Designing a minibinder for a chagasin domain protein

The target is the proteinase inhibitor I42 chagasin domain-containing protein from Geobacter pickeringii: MRLAVGETHRLRLTGRGSAGYGWEMSVTGDGEAVRVTKEFLPLPPTLPTGGPLPPGYSRDEEVVITALAPGTATVRLVQRRAWEREKPPLKELLLGVRVTGRAGGAD

The starting design is a helical minibinder of 94 residues: NSREYMERILEDLPDMREFLSEAMRLGMEEALRNWLDANGFSPADKERLLRKYAAIQASGLSGEELEEEIEKLLEEIMRVFMKAVKEAIKAYFQ

In silico complex, binder last:
């Protein structure tokens, strides 16, 4: 994907925390070109919000990629159980990010 | 809605069982406790189930006997869990 400095990209990750899976993220390449944050999404409006989560409910997460400086970075997102290091991850996403100067061209 | 909730639970159920079984076989009491906390087990049920797991760990059992005790505890955990799921579904359709 291409982002200008100051732009953001958001993506939703399906959670499987009830089965022991977590999402892990890492950045390679120009690590200062982007900032990556990962937050749990709010609960859907069809679920109660004032108490504990329903049993077995897995919260989805949102990753926000913010372009900070020109450069190229790869964001790796892996869904796995932390102790299953010798197994392939359940899911893997590789996001190539090219960051360009603010507002692209001057025109 | 409750159908989507139940469907997702049922899809995840085999992996939940595998996670719990593996955690118990590997001696991961903290992982078990965290799972019970996250899944709405009452304080009394959590204490009771964790005591049973601790007794299994202290039993000196090995091999097939250990696996049998873990499986029995797993079935009890899943029974309590599914009861809680059914109660949550009823709460959303009152």
């Amino acid at each position: 994907m291409r982002l200008a400095v100051g732009e953001t990209h958001r993506l939703r990750l399906t959670g499987r925390g009830s089965a022991g899976y977590g999402w892990e993220m890492s950045v390679t390449g120009d690590g200062e070109a982007v900032r990556v944050t990962k937050e749990f999404l709010p609960l859907p409006p069809t679920l109660p919000t004032g108490g504990p989560l329903p049993p077995g409910y897995s919260r989805d997460e949102e990753v926000v990629i913010t372009a900070l400086a020109p450069g190229t970075a790869t964001v790796r997102l892996v869904q796995r159980r932390a102790w299953e290091r010798e197994k392939p991850p359940l899911k893997e996403l590789l996001l190539g990010v090219r960051v360009t100067g603010r507002a692209g061209g001057a025109d | 809605n409750s159908r989507e909730y139940m469907e997702r639970i049922l899809e995840d159920l085999p992996d939940m069982r595998e996670f719990l079984s593996e955690a118990m076989r590997l001696g991961m009491e903290e992982a078990l406790r965290n799972w019970l906390d996250a899944n709405g087990f009452s304080p009394a049920d959590k204490e009771r189930l964790l005591r049973k797991y601790a007794a299994i760990q202290a039993s000196g059992l090995s091999g097939e006997e250990l696996e049998e005790e873990i499986e029995k505890l797993l079935e009890e955990i899943m029974r309590v869990f599914m009861k809680a799921v059914k109660e949550a579904i009823k709460a959303y359709f009152q």

The site lies in the target's loops: R16 to G20, a proline-rich stretch that includes L47, P48 and P54 to S58, and a patch formed by R81, W83 and E84. All structures and outcomes here are computed, not measured. Each variant is made from and compared with the template, the best design so far. Residues belong to the binder unless marked as the target's.

Might the F19->Y, E22->D, A91->R variant be expected to bind more poorly? In helix 1, F19 rests against target A19, G20, R81 and W83, and E22 lies near the like charge of target E84. A91, in helix 4, has no lasting contact.

Prediction: No; it should bind better, and it becomes the template. Y19 keeps the same partners, D22 remains near target E84, and R91 finds no steady partner, so the contacts do not explain the gain.

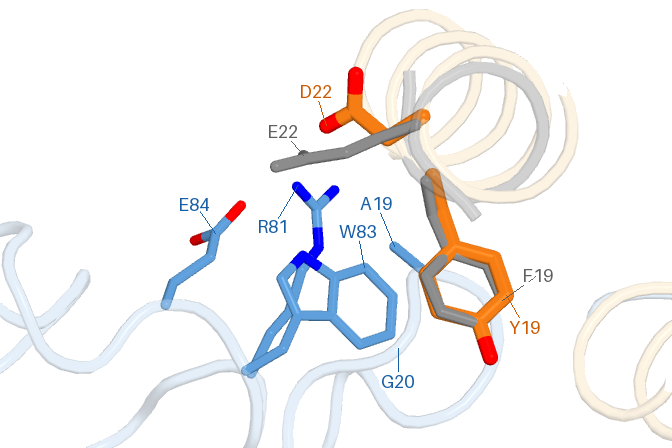
F19->Y and E22->D beside target A19, G20, R81, W83 and E84, with old side chains gray, new ones orange and target residues blue. Throughout, dashed lines are the polar contacts of just the one model drawn; the description keeps to bonds found in a majority of the models.

Is the R8->L, E18->R, W35->Y variant expected to keep, gain or lose binding? R8 hydrogen-bonds to the backbone of target G15 and forms a salt bridge with target D60. E18 pairs with target R81, and W35, in helix 2, bonds to the backbone of target S18.

Prediction: Likely to lose a great deal of binding. No reliable bound arrangement emerges. Placing arginine opposite target R81 may turn attraction into repulsion, though the mutations cannot be judged separately.

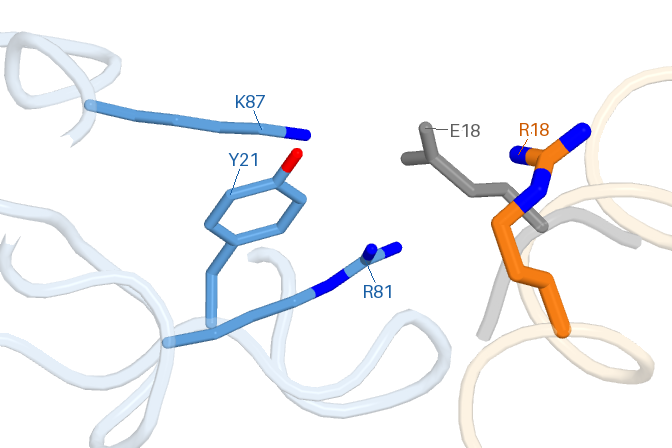
E18->R with target Y21, R81 and K87.

Are D22->N and Y92->N likely to make the binder stickier? D22 sits near target E84, while Y92, in helix 4, leans on target P48.

Prediction: No, likely far less sticky. N22 only grazes target R81 and E84, and N92 still meets target P48. Aromatic rings pair well with proline, so the small amide may be a poor substitute for tyrosine.

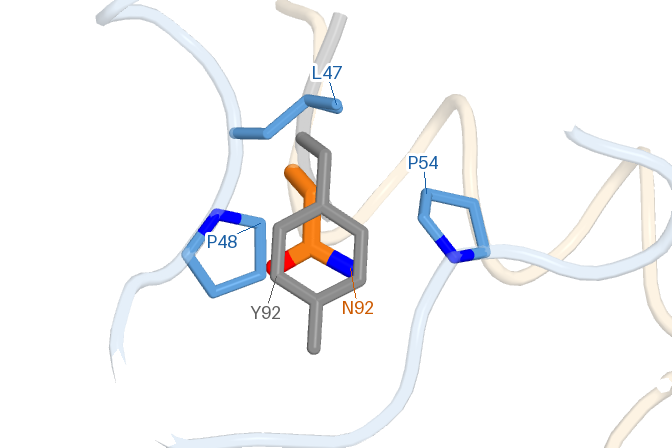
Y92->N with target L47, P48 and P54.

Which label fits the binding of the R8->S, F81->Y, Y92->M variant: gain, loss or neutral? R8 holds target G15 and D60, F81 in helix 4 covers target P55 and G56, and Y92 meets target P48.

Prediction: Loss, and a large one. Y81 keeps its packing and adds a hydrogen bond to the backbone of target G56, but S8 and M92 make no lasting contact, and M16 leaves target S18 and A19. These losses may outweigh the new bond.

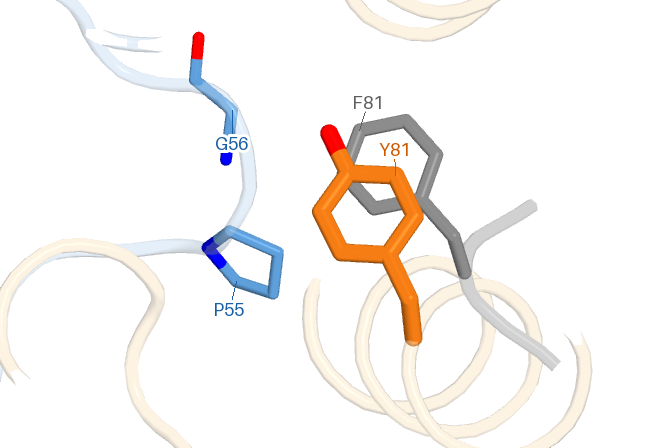
F81->Y with target P55 and G56.

Might the I9->G, D12->Y, A84->M, A88->E variant bind more poorly? In helix 1, I9 touches target G56 and D12 pairs with target R16. Both alanines, in helix 4, sit against target P55.

Prediction: Yes, much poorer binding is expected. The binder cannot be placed with confidence. Glycine may loosen the helix, tyrosine cannot form the salt bridge, and larger side chains may crowd the target's proline.

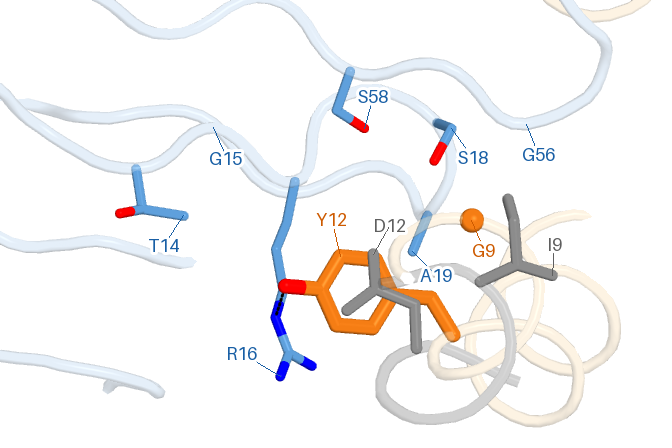
D12->Y and I9->G with target R16, S18, A19, G56 and S58.

Should the I9->V, D12->E, A38->Q, N39->E variant keep, gain or lose binding? I9 meets target G56 and D12 pairs with target R16. In helix 2, A38 brushes target L53 and N39 bonds to the backbone of target G56.

Prediction: Likely to gain binding, and all four mutations enter the template. E12 lies against target R16 and A19, hydrogen-bonding to target S58 and the backbone of target S18 and A19. Q38 bonds to the backbone of target G17, E39 adds a bond to target S18, and V9 and E39 retain the contacts with target G56. Longer polar side chains plausibly reach these loops better, though no single mutation can take the credit.

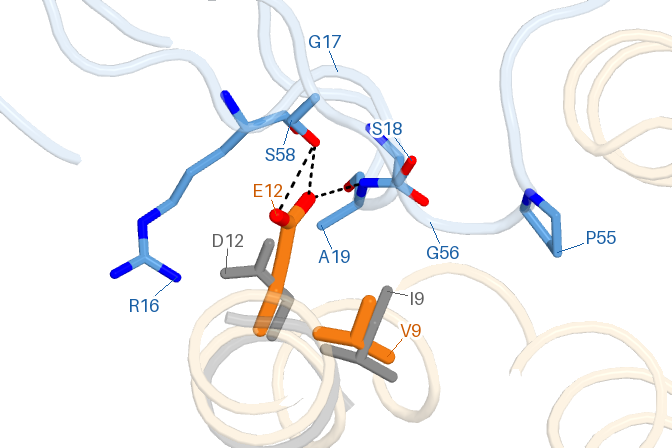
D12->E and I9->V with target R16, S18, A19, G56 and S58.

Are E12->L and A84->S likely to make the binder stickier? E12 engages target R16, S18, A19 and S58, and A84 touches target P55.

Prediction: No, likely about unchanged, so the template stays. L12 retains only the packing against target R16, and S84 still fits beside target P55. The hydrogen bonds of E12 therefore seem dispensable, perhaps because nonpolar contact compensates.

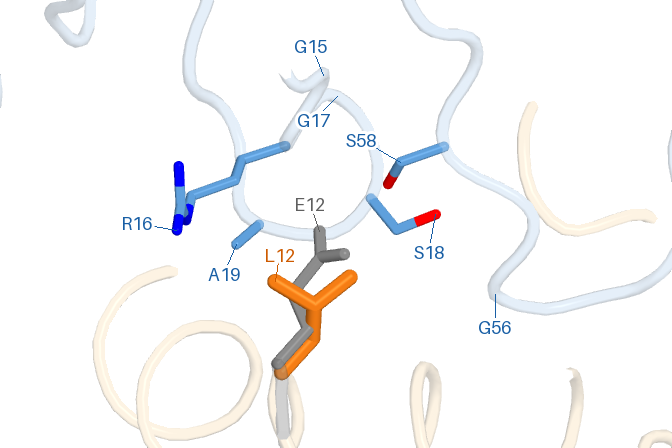
E12->L with target R16, S18, A19 and S58.

Is the D15->S, E39->L, A88->D variant a gain, a loss or neutral for binding? D15, in helix 1, pairs with target R16, touches target Y21 and bonds through its own backbone to target R81. E39 bonds to target S18 and G56, and A88 meets target P55.

Prediction: A large loss. There is no dependable model of the complex. Serine cannot keep the salt bridge, nor leucine the hydrogen bonds, and a charge may sit badly against the target's proline.

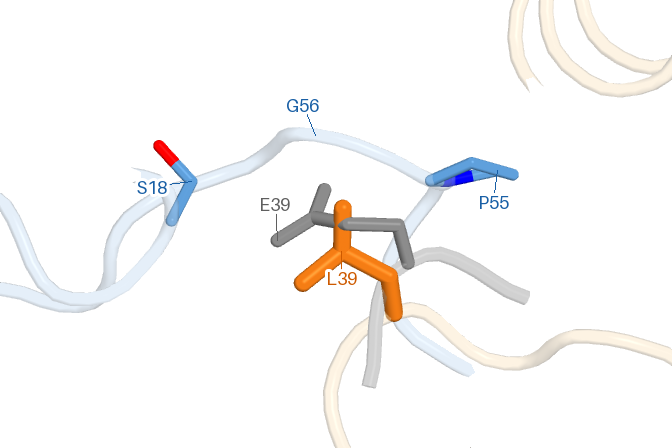
E39->L with target S18, P55 and G56.

Might the D15->E, A88->N, Y92->V variant bind more poorly? D15 contacts target R16, Y21 and R81, A88 meets target P55, and Y92 spans target L47 and P48.

Prediction: Yes, poorer binding is expected. E15 keeps its polar links but leaves target Y21, N88 touches target P54 and P55, and V92 reaches only target P48. Reduced packing may contribute, as may a reshuffle in which E12 replaces E11 as a salt-bridge partner of target R16.

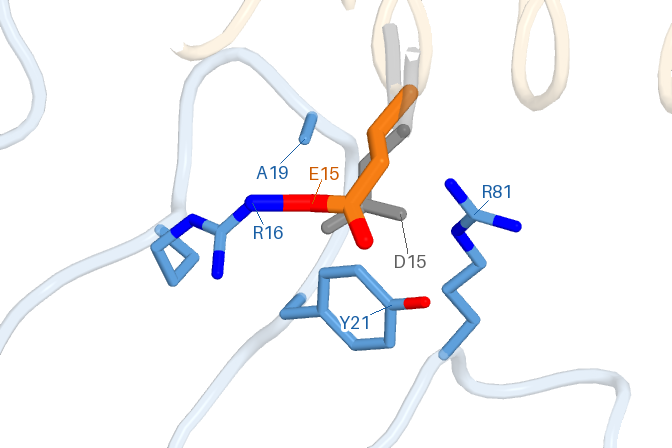
D15->E with target R16, A19, Y21 and R81.

Would you expect the E12->R, E39->Q, F81->I, F93->L variant to keep, gain or lose binding? E12 lies against target R16 and, like E39, bonds to target S18. F81 covers target P55 and G56, and F93, in the terminal loop, touches target L47 and P54.

Prediction: Likely to lose binding heavily. No trustworthy placement is found. A positive charge beside target R16 and the removal of aromatic rings from the proline-rich stretch are both plausible causes.

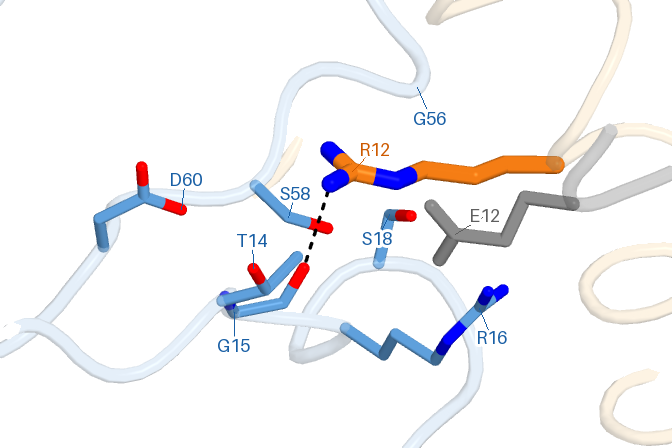
E12->R with target R16, S18, S58 and D60.

Are Y19->F, W35->M and Y92->W likely to make the binder stickier? Y19 rests on target A19, G20, R81 and W83, W35 bonds to the backbone of target S18, and Y92 covers target L47 and P48.

Prediction: No, likely much less sticky. F19 loses target R81, M35 merely brushes target S18, and W92 meets target P48 and P54. E12 also gives up its bonds to the target backbone, suggesting a looser hold on the loop around target S18.

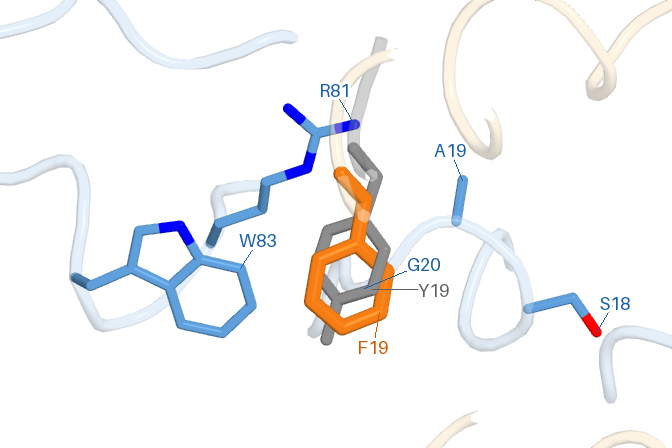
Y19->F with target A19, G20, R81 and W83.

How would you label the binding of the D15->E, Y19->F, W35->F, E39->F variant: gain, loss or neutral? D15 pairs with target R16, Y19 reaches target R81 and W83, and W35 and E39 both hydrogen-bond to target S18.

Prediction: Loss, by a wide margin. E15 keeps its partners, but F19 leaves target R81 and F35 hardly reaches target S18. F39 lies against target S18, P55 and G56. Phenylalanine's ring cannot replace the lost hydrogen bonds, which probably leaves polar loop atoms poorly satisfied.

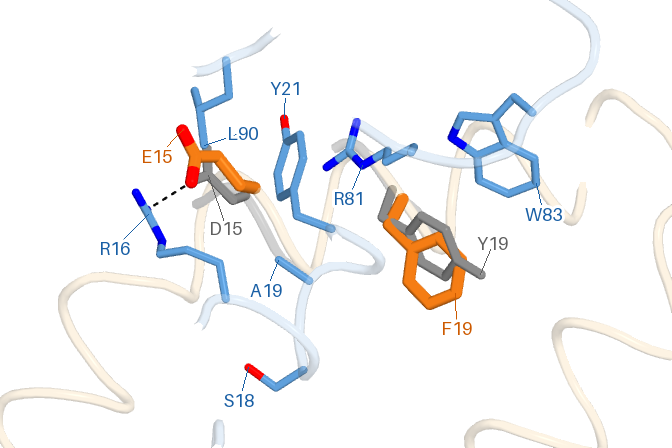
Y19->F and D15->E with target R16, A19, Y21, R81 and W83.

Might the V9->S, Y19->L variant bind more poorly? V9 touches target G56, and Y19 sits among target A19, G20, R81 and W83.

Prediction: No; binding should be similar, and the template stays. S9 skims target P55 and G56, while L19 still meets target A19, R81 and W83. Position 19 apparently can do without a ring when a nonpolar side chain preserves most of the packing.

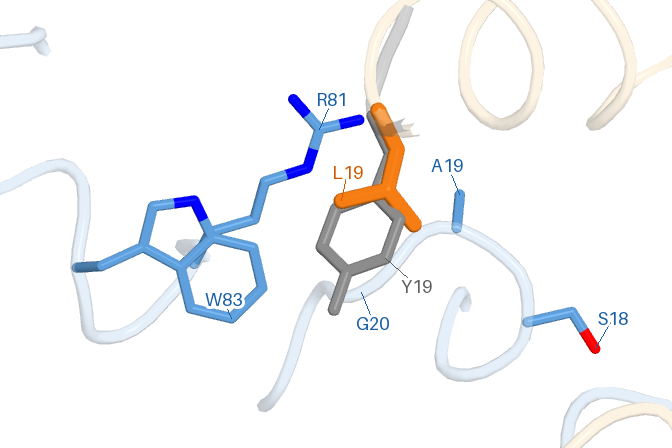
Y19->L with target A19, G20, R81 and W83.

Is the R8->F, E12->K variant expected to keep, gain or lose binding? R8 bonds to the backbone of target G15 and S58 and pairs with target D60. E12 engages target R16, S18, A19 and S58.

Prediction: Likely to lose much of its binding. F8 settles on target Y57, and K12 touches target R16 while bonding to target S18, G56 and S58. Since uncharged leucine is tolerated at position 12, repulsion between lysine and target R16 is a reasonable suspect.

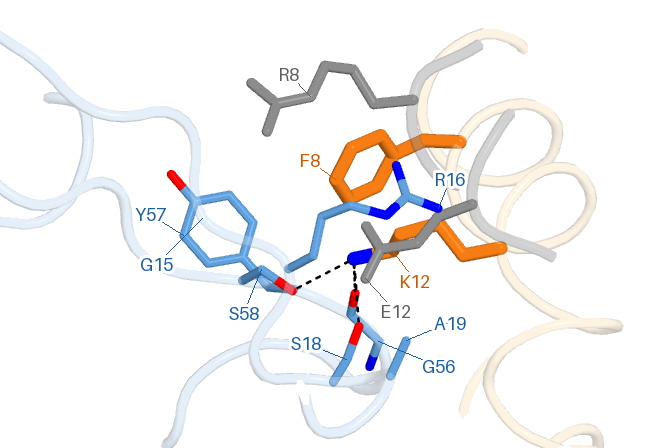
E12->K and R8->F with target R16, S18, G56, Y57 and S58.

Are E11->D, E12->T, Y19->L and A84->W likely to make the binder stickier? E11 and E12 both contact target R16, Y19 rests on the patch around target W83, and A84 meets target P55.

Prediction: No, likely far less sticky. The bound position is uncertain. L19 is tolerated in an earlier variant, so suspicion falls on the shortened side chains near target R16 or on tryptophan crowding target P55.

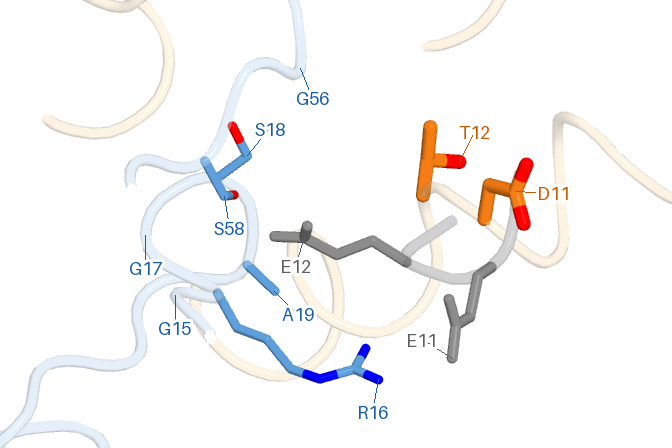
E12->T and E11->D, overlaid on the template's pose, with target R16, S18, A19 and S58.

Does the Y5->E, E12->T, D15->E, Y92->H variant count as a gain, a loss or neutral for binding? Y5, in helix 1, lies against target P54 and Y57 and bonds to the backbone of target P55. E12 and D15 contact target R16, and Y92 covers target L47 and P48.

Prediction: A large loss. The binder shifts, E5 has no steady partner, T12 scarcely reaches target S18, and H92 only grazes target P48. E15 still holds target R16 and R81. Removing both tyrosines may release the proline-rich stretch.

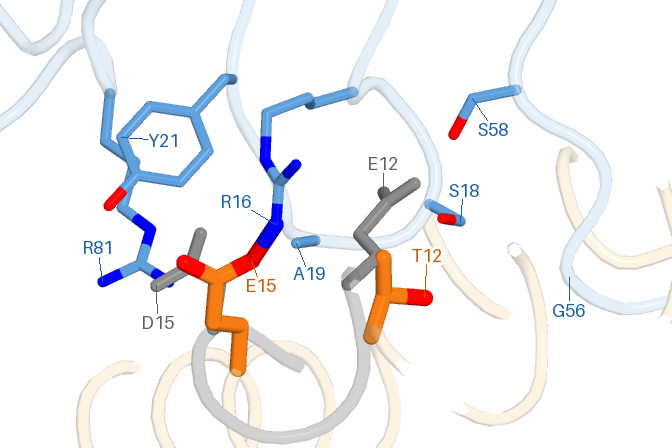
E12->T and D15->E with target R16, S18, Y21 and R81.

Might the V9->A, Y19->P, M28->Q, A88->E variant bind more poorly? V9 meets target G56, Y19 and the loop residue M28 both touch target W83, and A88 sits against target P55.

Prediction: Yes, far poorer binding is expected. No convincing complex forms in the model. Proline probably disrupts helix 1, and glutamate again brings a charge toward target P55.

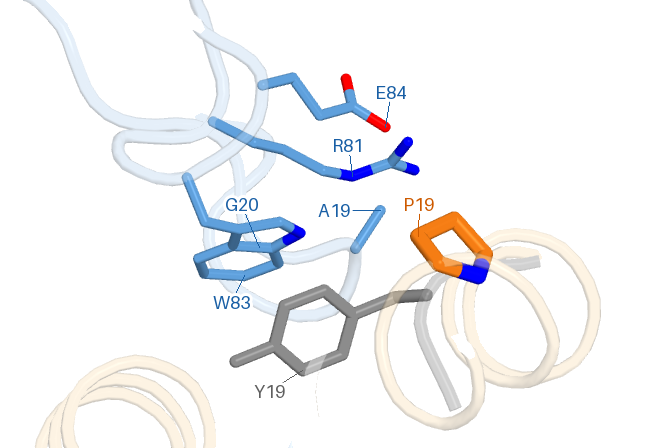
Y19->P with target A19, G20, R81 and W83.

Should the E18->D, Y19->F variant keep, gain or lose binding? E18 forms a salt bridge with target R81, and Y19 touches target A19, G20, R81 and W83.

Prediction: Likely to lose binding. Both new residues keep those partners, so the local contacts offer no explanation. Elsewhere, Y5, R8 and E11 lose target Y57, G15 and R16 respectively, which may reflect a small adjustment along helix 1.

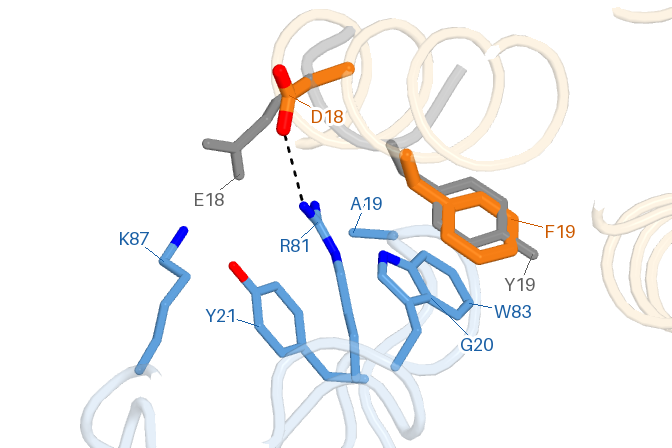
Y19->F and E18->D with target A19, G20, R81 and W83.

Are R8->I and M28->E likely to make the binder stickier? R8 bonds to target G15 and S58 and pairs with target D60, while M28 leans on target W83.

Prediction: Yes, likely stickier, and this variant becomes the template. I8 only brushes target G56 and Y57. E28 stays against target W83, now joined by D22 and L26, and E12 takes over from E11 in pairing with target R16. Fuller enclosure of the tryptophan may help, although L26 also reaches it in some losing variants and neither mutation is tested alone.

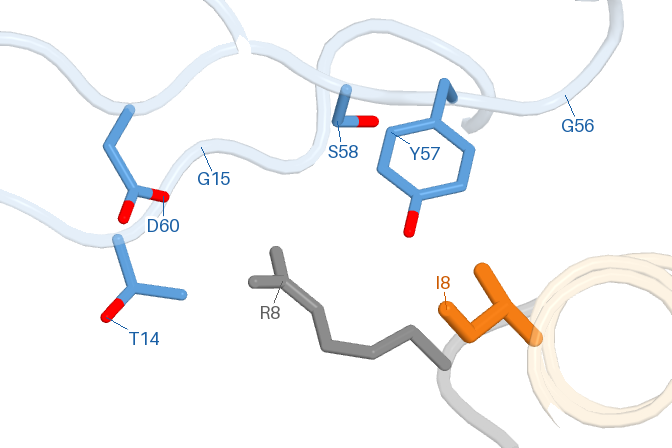
R8->I with target G15, G56, Y57, S58 and D60.

That variant is the best overall, with a confidently modelled interface and far better predicted binding than the start. It carries R8->I, I9->V, D12->E, F19->Y, E22->D, M28->E, A38->Q, N39->E and A91->R.

Final design: NSREYMEIVLEELPDMREYLSDAMRLGEEEALRNWLDQEGFSPADKERLLRKYAAIQASGLSGEELEEEIEKLLEEIMRVFMKAVKEAIKRYFQ

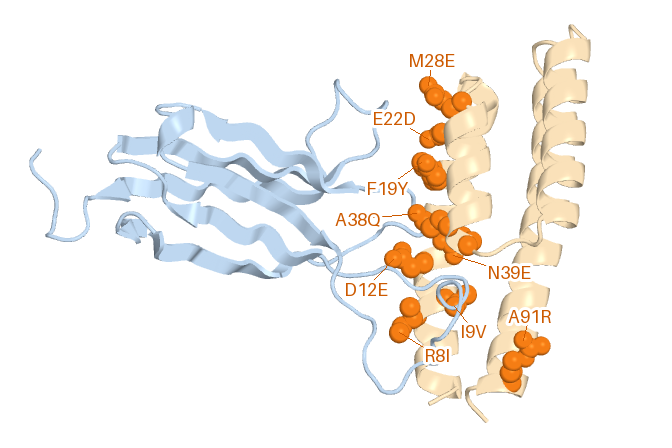
The final complex, with the target pale blue, the binder pale orange and side chains that differ from the start as orange spheres.

The predictions favor an acidic face on helix 1, with E12 and D15 toward target R16 and E18 toward target R81. They also favor surrounding target W83, here with Y19, D22, A23, L26, E28 and A31. Leucine appears tolerable at position 12 or 19, and the salt bridge from position 8 seems optional.

On helix 2, they favor side chains that can hydrogen-bond to the target's loop backbone: W35 to target S18, Q38 to target G17 and E39 to target G56. Along the proline-rich stretch, they favor the aromatic rings of Y5, F81, Y92 and F93, supported by V85, with small residues at positions 84 and 88.

Because the mutations come in groups, what to avoid is inferred from recurring patterns. Predicted binding falls in every variant that replaces D15, E18, W35, E39, F81 or Y92, even with a similar residue. The predictions also argue against a positive charge at position 12, proline within helix 1, bulk at position 84, and an acid at position 88 facing target P55.